# Reshaping a minibinder's interface with a bacterial STAS/SEC14 domain

The starting design was an 81-residue minibinder that lay against a bacterial STAS/SEC14 domain-containing protein, meeting it with its fourth helix and with loop residues. All structures and binding effects described here are model predictions, not experimental findings.

Target sequence: MRYNPKFKIWLDNNVLIAMVKGSWSQQDAEDFAQEFKAVVTPLLGDDWASVMLLDNWHLGVPGIEPVIKDLVRWKIARGLRYSAHVYWPSTVKEFQLDKMVQDVNSRFELQKFKQPQQAFDWLETHGFNTDNQQKLAVD

Starting binder sequence: HLSPRSRRLRRQLLRLAREVLRMQRSGIINDPAAPPEVVSRAAQGDPAARRELDRFSDDDVEQLINYLTVSIAQARAAAAQ

A model of the two together, with the target as the first chain:
């Protein structure tokens, strides 16, 4: 698995946490999808949740859209129940995210938050707890 | 009031958006990805859409410029043999 400084993905209990940053090439999206699937593997077979930290993400080229859309379908088919997206309001982030994250079934819920603590609190109300919310990728 | 730089960025974005619209109308084999609807309306001269575009941050405008630049380049490369 190749190191990519534009993202970091880890598990905390049954929650996958991804910190993403910068402007993404198609290769960045492909690397992210590959690492995402590898990291989440221990949670498959059960319901799980995710937190996507998007404040420092600056969109990707159009070519990332089919890659991430396929990843989103894959996640939902494999037990993702709740996803929290964390970013300060941005028309352009919403524009690209809306193309890639489309409602594919009624068992999945996505919520948007301005701050990470709100996302973790929301997941806790659904039974998805985290032990080390202060672990963020260091620049 | 936008700075001269901010005005240049929005003009650049609108030029790219107009180019996307021209390519889509010409029937190029692989259409470029469309900009946000408000940007398309602004590129076509809608005054309300242009005022809304003025309220975007410069960072957002720069991100869209990069997005449309790559979209156009990819569409042109796909049309070439």
């Amino acid at each position: 698995m190749r190191y990519n400084p534009k993202f970091k993905i880890w598990l905390d209990n049954n929650v996958l946490i991804a910190m993403v940053k910068g402007s993404w090439s198609q290769q960045d999206a492909e690397d992210f999808a590959q690492e995402f699937k590898a990291v989440v593997t221990p949670l498959l077979g059960d319901d799980w949740a995710s937190v996507m930290l998007l404040d420092n993400w600056h969109l990707g080229v159009p070519g990332i859209e089919p890659v991430i859309k396929d990843l989103v379908r894959w996640k939902i088919a494999r037990g993702l129940r709740y996803s929290a997206h964390v970013y300060w309001p941005s028309t352009v982030k919403e524009f690209q995210l809306d193309k890639m994250v489309q409602d594919v079934n009624s068992r999945f819920e996505l919520q948007k938050f301005k701050q990470p603590q709100q996302a973790f609190d929301w997941l806790e109300t659904h039974g998805f707890n985290t032990d080390n919310q202060q672990k963020l990728a260091v620049d | 009031h936008l700075s001269p730089r901010s005005r240049r960025l929005r003009r650049q974005l609108l030029r790219l958006a107009r180019e996307v619209l021209r390519m889509q109308r010409s029937g190029i084999i692989n259409d470029p990805a469309a900009p946000p609807e408000v940007v398309s309306r602004a590129a076509q001269g809608d005054p309300a859409a242009r005022r809304e575009l003025d309220r975007f941050s410069d960072d957002d405008v720069e991100q869209l410029i990069n997005y449309l630049t790559v979209s156009i380049a990819q569409a042109r490369a796909a049309a070439a043999q």

Along the binder's fourth helix, Asp60 rested on target Val92, Gln63 on His58 and Leu59, Leu64 on Val92 and Phe95, and Val70 on Val61 and Pro62. Binder Tyr67 lay among target Val61, Pro62, Glu65 and Phe95 and hydrogen-bonded to Glu65 and Lys99. From the binder's loops, Ala33 reached target Pro62, Pro36 met Phe95, and Phe56 met Thr91.

Each variant was made from and compared with the parent sequence, meaning the best design up to that point. All substitutions were in the binder.

## The loops and the fourth helix

The first variant had isoleucine in place of Ala33 and tyrosine in place of Phe56, and its computed binding went down. The original residues had touched target Pro62 and Thr91, respectively, but the variant could not be placed reliably on the target. Both substitutions added bulk, so crowding was possible, though neither could be singled out.

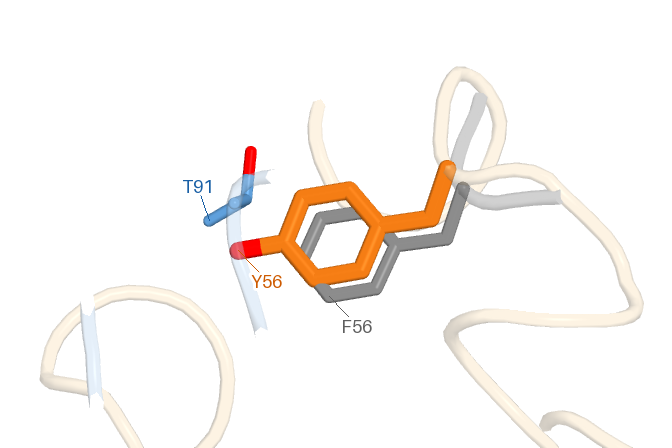
Tyrosine in place of Phe56 near target Thr91, with the old side chain gray, the new one orange and the target blue, as in all the close-ups. Each close-up shows one of several predicted models, with close polar atoms joined by dashes; only those that persist from model to model count as bonds in the text.

Serine in place of Leu64 was predicted to impair binding severely. Leucine had filled the space against target Val92 and Phe95, and with serine no dependable bound structure emerged. A small polar side chain was probably poor cover for these hydrophobic residues.

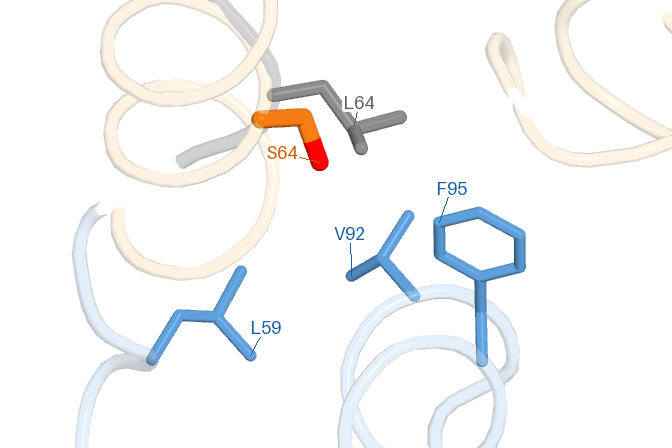
Serine in place of Leu64, with target Leu59, Val92 and Phe95.

With leucine in place of Tyr67 and methionine in place of Ser71, computed binding fell sharply. The binder's placement became uncertain. Ser71 had only grazed target Pro62, whereas Tyr67 had supplied a broad ring surface and hydrogen bonds that leucine could not reproduce. Losing tyrosine was the likelier cause, although the pair did not isolate it.

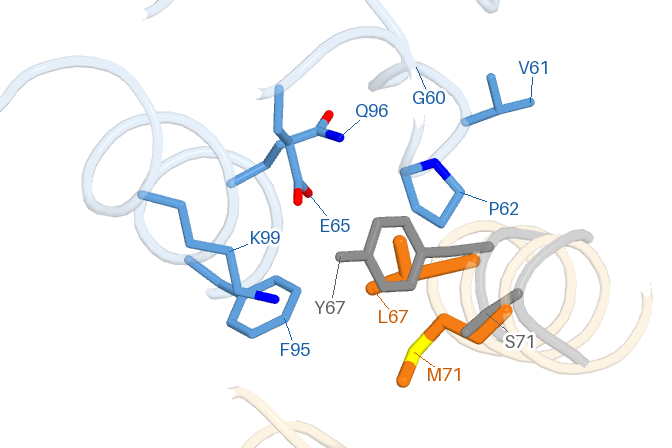
Leucine in place of Tyr67 and methionine in place of Ser71, laid onto the earlier design's pose near target Pro62, Glu65, Phe95 and Lys99.

Leucine in place of Ser71 was predicted to improve binding. It settled against target Pro62, which serine had scarcely reached, and a longer nonpolar side chain plausibly suited that proline's hydrocarbon ring. Elsewhere, binder Asp31 gained a salt bridge to target Lys99, while also approaching the like-charged Glu65. This variant became the parent sequence.

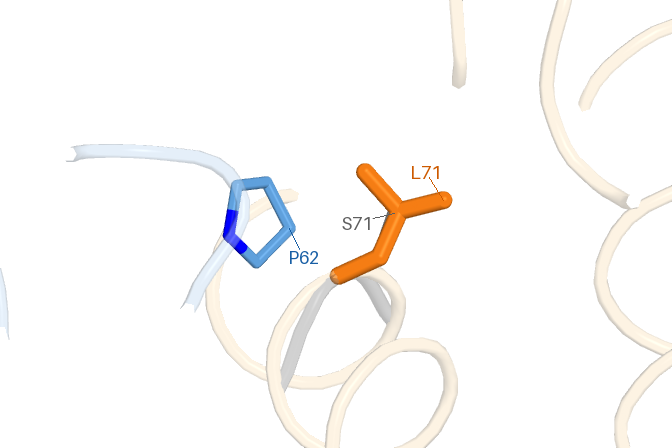
Leucine in place of Ser71, beside target Pro62.

Methionine in place of Asp60, together with threonine in place of Gln63, lowered computed binding. Methionine still lay on target Val92, while the shorter threonine kept target Leu59 but no longer reached His58. Either that lost contact or the removal of the acidic group could have been responsible.

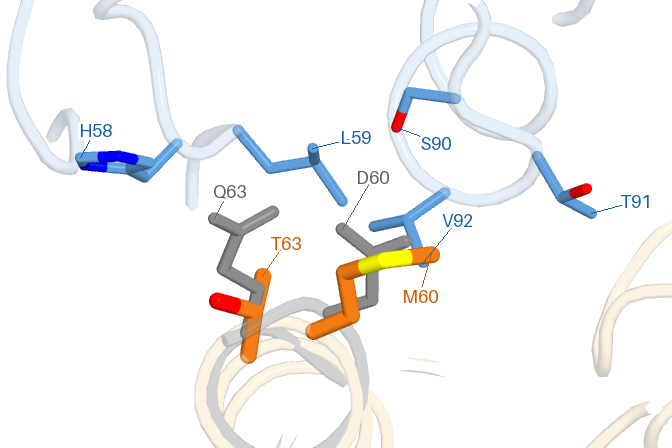
Methionine in place of Asp60 and threonine in place of Gln63, with target His58, Leu59, Ser90 and Val92.

Next came phenylalanine in place of Tyr67 with methionine in place of Val70, and computed binding dropped steeply. Both original residues had covered target Val61 and Pro62, but the variant gave no trustworthy arrangement to compare. The missing hydroxyl ruled out tyrosine's side-chain hydrogen bonds, and methionine may also have fitted less well than the compact valine.

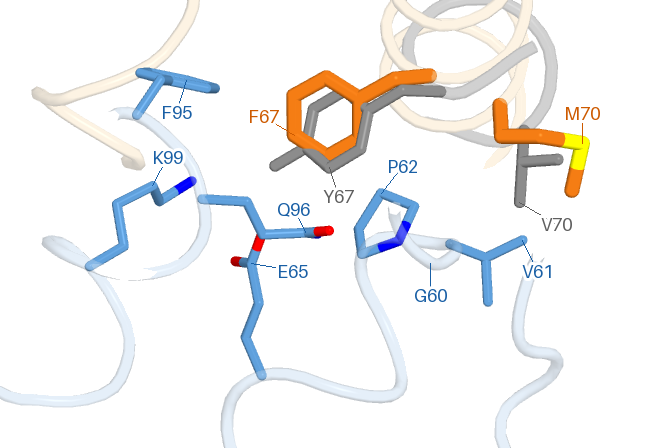
Phenylalanine in place of Tyr67 and methionine in place of Val70, with target Val61, Pro62, Glu65 and Lys99.

## The edge facing target Ser90, Thr91 and Val92

Isoleucine in place of Phe56 left computed binding about the same. In the parent sequence, phenylalanine touched target Thr91 and Val92. Isoleucine kept only Thr91, while binder Asp60 gained a hydrogen bond to target Ser90. An aromatic ring seemed unnecessary here, but the substitution offered no clear advantage and was not kept.

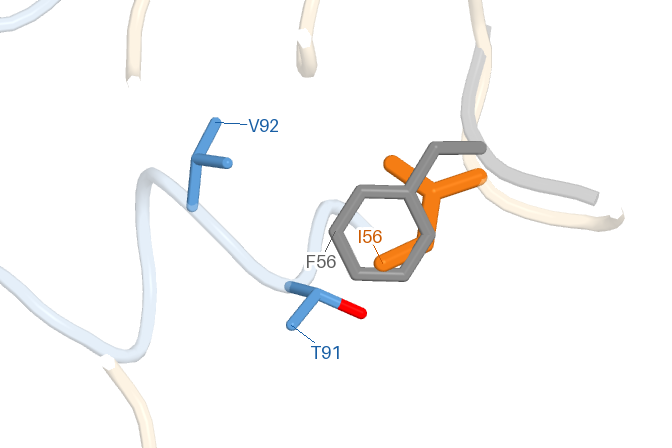
Isoleucine in place of Phe56, beside target Thr91 and Val92.

Phenylalanine in place of Asp60 sent computed binding far down. Aspartate had sat against target Val92, and the variant had no well-defined position on the target. Although valine might seem a natural partner for phenylalanine, this partly polar edge may have been unable to accommodate a large, rigid ring instead of an acid.

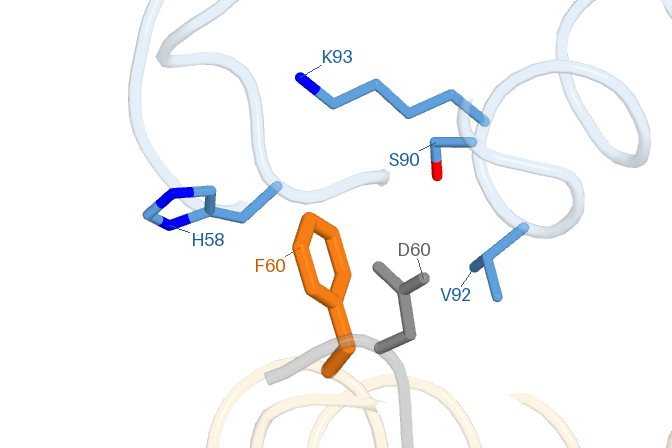
Phenylalanine in place of Asp60, with target His58, Ser90, Val92 and Lys93.

With glutamate in place of Asp60, computed binding went up. The contact with target Val92 remained, and binder Ala34 came to rest on target Phe95. Glutamate kept the negative charge while adding a methylene group, so extra reach may have helped, though its own contacts did not show how. Glu60 joined Leu71 in the parent sequence.

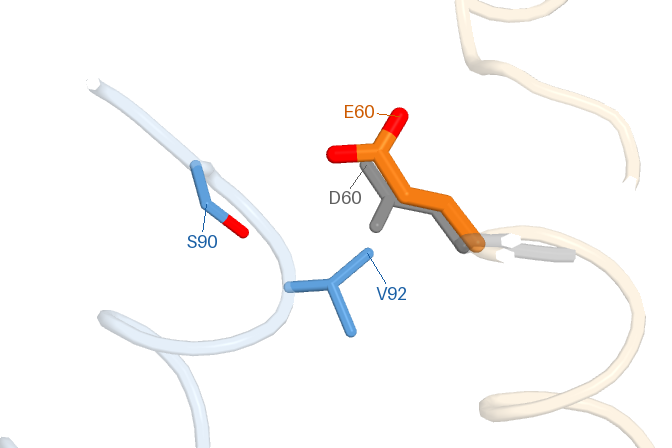
Glutamate in place of Asp60, beside target Ser90 and Val92.

## The second helix and the surface around target Phe95

Arginine in place of Gln44 made little difference to computed binding. Neither side chain, on the binder's second helix, kept any lasting contact with the target, so the added positive charge apparently had no partner there. Gln44 stayed.

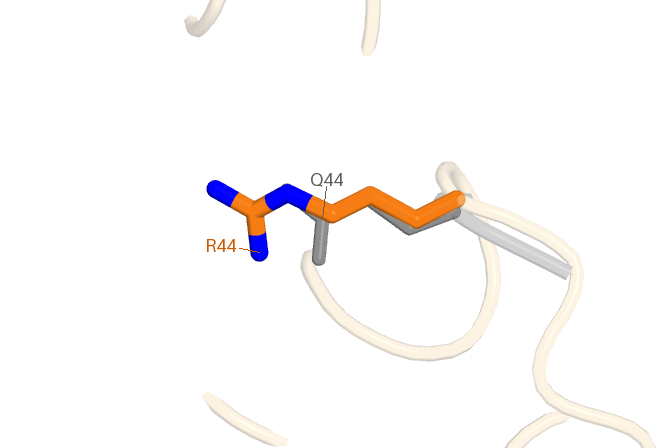
Arginine in place of Gln44, with no target residue near enough to be drawn.

Tyrosine in place of Phe56, combined with tryptophan in place of Gln63, was predicted to impair binding. Tyrosine kept target Thr91 but lost Val92. Tryptophan gave up target His58 and spread across Leu59, Val92, Phe95 and Gln96. Meanwhile, binder Ala34 and Leu64 lost target Phe95, and binder Tyr67 lost Val61. The large indole may have gained its contacts at its neighbours' expense, though tyrosine could also have contributed.

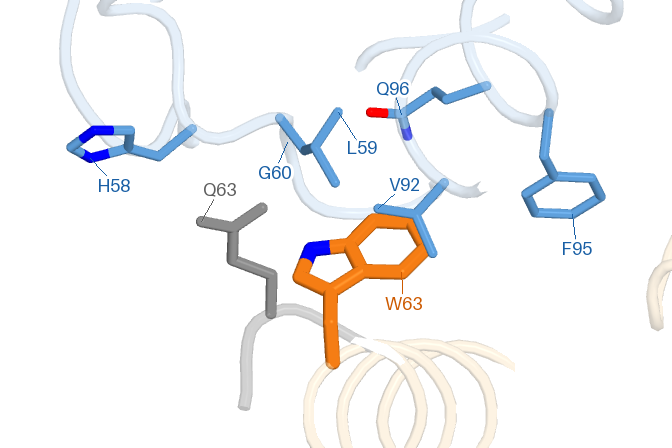
Tryptophan in place of Gln63, among target His58, Leu59, Val92, Phe95 and Gln96.

A variant with isoleucine in place of Ala33 and alanine in place of Leu64 showed a large fall in computed binding. In the parent sequence, Ala33 touched target Lys99 and Leu64 touched Val92 and Phe95. Neither replacement held a persistent contact, the binder shifted, and its Ala34 left target Phe95. Together with the earlier serine result, this suggested that position 64 needed hydrophobic bulk, although isoleucine's share was unresolved.

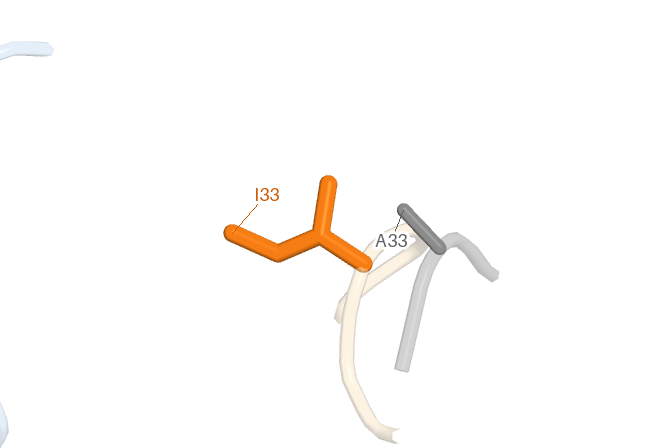
Isoleucine in place of Ala33, with the old binder laid onto the new pose and no target residue near enough to be drawn.

## The binder's loops along the rim

Alanine in place of Pro36 reduced computed binding. Alanine still touched target Phe95, but nearby binder Ala34 no longer did. Because proline restricts the backbone, it may have been holding this loop in shape as well as offering its ring to the target.

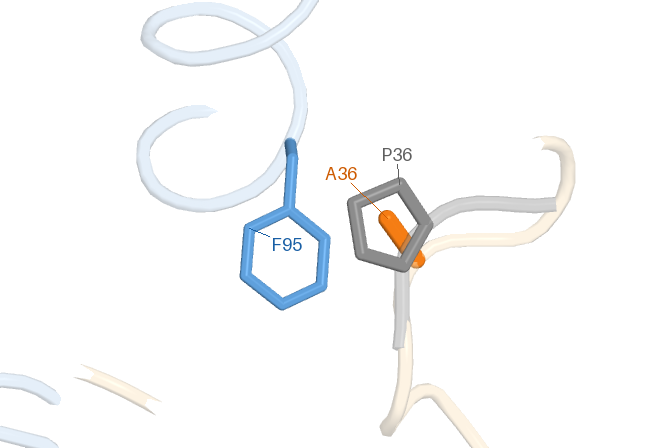
Alanine in place of Pro36, beside target Phe95.

Glutamate in place of Ala34 was predicted to weaken binding. It exchanged alanine's contact with target Phe95 for a salt bridge to Lys99, but also brought its negative charge near target Glu65. Binder Leu64 lost Phe95 as well. Repulsion and lost nonpolar contact probably outweighed the new ion pair, a risk wherever opposite charges sit close together on a target.

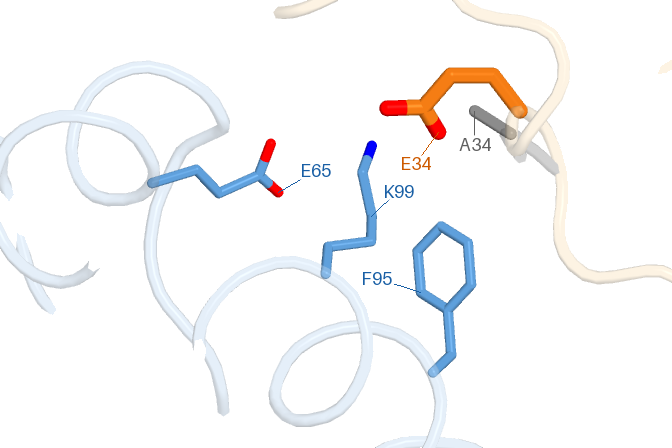
Glutamate in place of Ala34, with target Glu65, Phe95 and Lys99.

Glutamine in place of Pro35 and methionine in place of Phe56 together raised computed binding. Glutamine only brushed target Phe95, as proline had, and methionine merely skimmed Val92 where phenylalanine had leaned on Thr91 and Val92.

Elsewhere, the backbone of binder Ala33 gained a hydrogen bond to target Lys99, and binder Glu60 gained one to the backbone of target Thr91. Binder Asp31 was no longer close to the like-charged target Glu65, although binder Ala34 and Leu64 lost Phe95. Adjusted loops may have allowed a better polar fit, but neither substitution could be credited alone. Both entered the parent sequence.

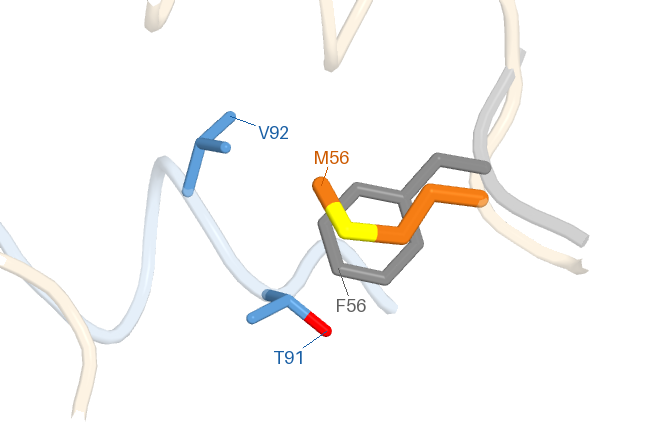
Methionine in place of Phe56, beside target Thr91 and Val92.

With arginine in place of Pro36, binding was predicted to be greatly impaired. Proline had rested on target Phe95, and no reliable complex was obtained for the variant. As with alanine, the loop lost a backbone restraint, and a long charged side chain was presumably harder still to fit into proline's space.

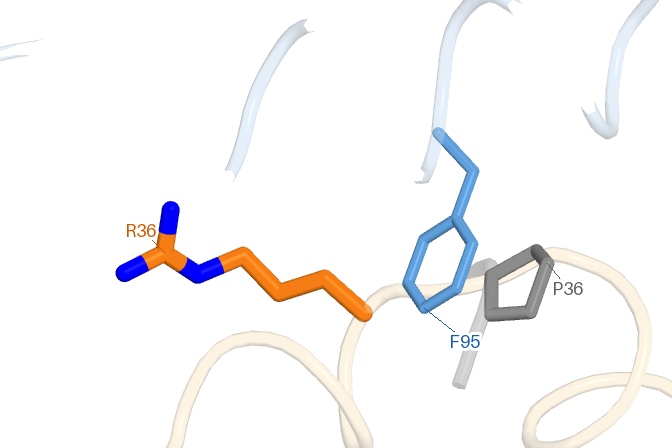
Arginine in place of Pro36, laid onto the earlier design's pose beside target Phe95.

Glutamate in place of Pro32 left computed binding essentially unchanged. Neither residue engaged the target consistently, which may explain why this proline was more replaceable than Pro36 in the same loop. The parent sequence was retained.

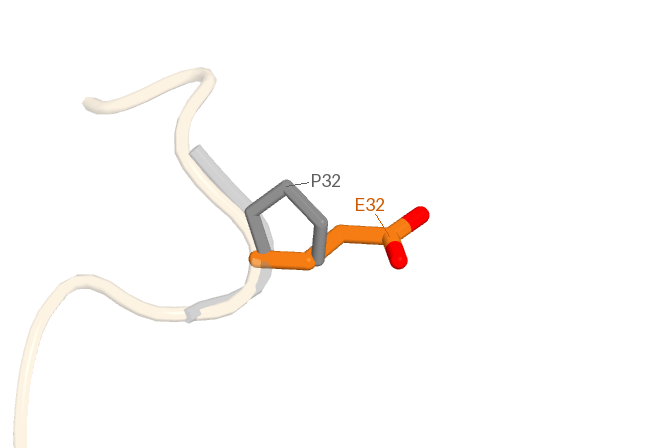
Glutamate in place of Pro32, with no target residue near enough to be drawn.

## The fourth helix opposite target Glu65

Phenylalanine in place of Tyr67, this time alone, brought computed binding down sharply. The ring still lay against target Val61, Pro62 and Phe95, but its contact and hydrogen bond with Glu65 were gone. Since these side chains differ only by a hydroxyl, the result pointed to that group, probably through its bond to Glu65. Tyr67 stayed.

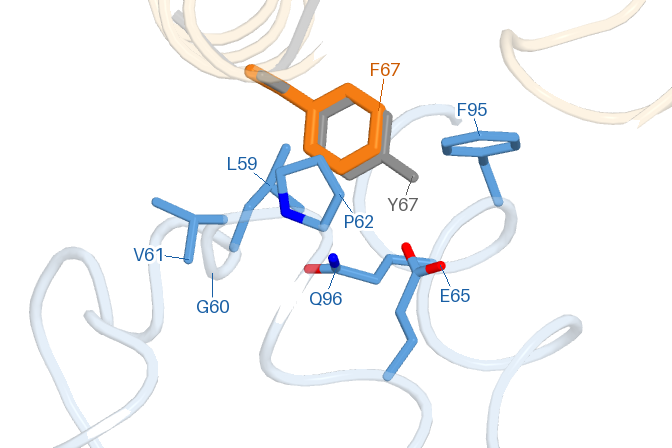
Phenylalanine in place of Tyr67, among target Val61, Pro62, Glu65 and Phe95.

## The whole interface

The best design carried glutamine in place of Pro35, methionine in place of Phe56, glutamate in place of Asp60 and leucine in place of Ser71. Its computed binding was far better than that of the starting design, and its interface was predicted with confidence.

Final binder sequence: HLSPRSRRLRRQLLRLAREVLRMQRSGIINDPAAQPEVVSRAAQGDPAARRELDRMSDDEVEQLINYLTVLIAQARAAAAQ

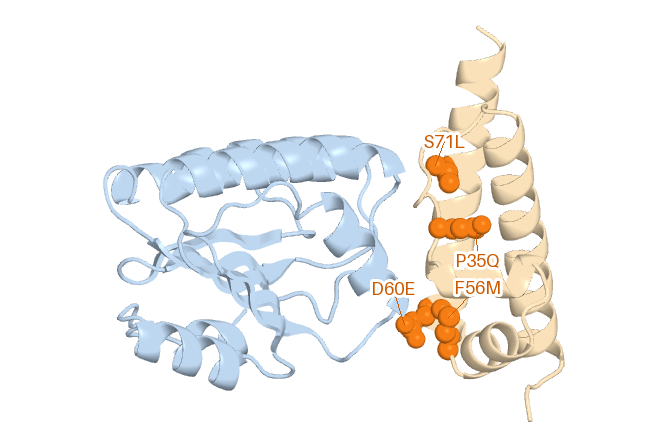
The whole final complex, with the target pale blue, the binder pale orange and the side chains that differ from the start shown as orange spheres.

The predictions favored a helix that covered the target's nonpolar residues while pairing with the polar groups beside them. Binder position 67 called for tyrosine, with its ring on target Val61, Pro62 and Phe95 and its hydroxyl bonded to Glu65. Leucine suited position 64, against target Val92, and position 71, against Pro62. Glutamate was the best residue tried at position 60, where it ultimately hydrogen-bonded to target Ser90 and the backbone of Thr91. Binder Gln63 and Val70 completed this face, though their replacements were tested only in pairs.

In the binder's loops, the predictions favored keeping Pro36 against target Phe95, with Asp31 and the backbone of Ala33 engaging target Lys99. Binder position 56 accepted nonaromatic hydrophobic side chains, and positions 32 and 44 tolerated the charges tried there. The predictions argued against removing the Tyr67 hydroxyl, shrinking Leu64, replacing Pro36, putting a bulky ring at position 60, or placing an acid at position 34, where reaching target Lys99 also meant approaching Glu65.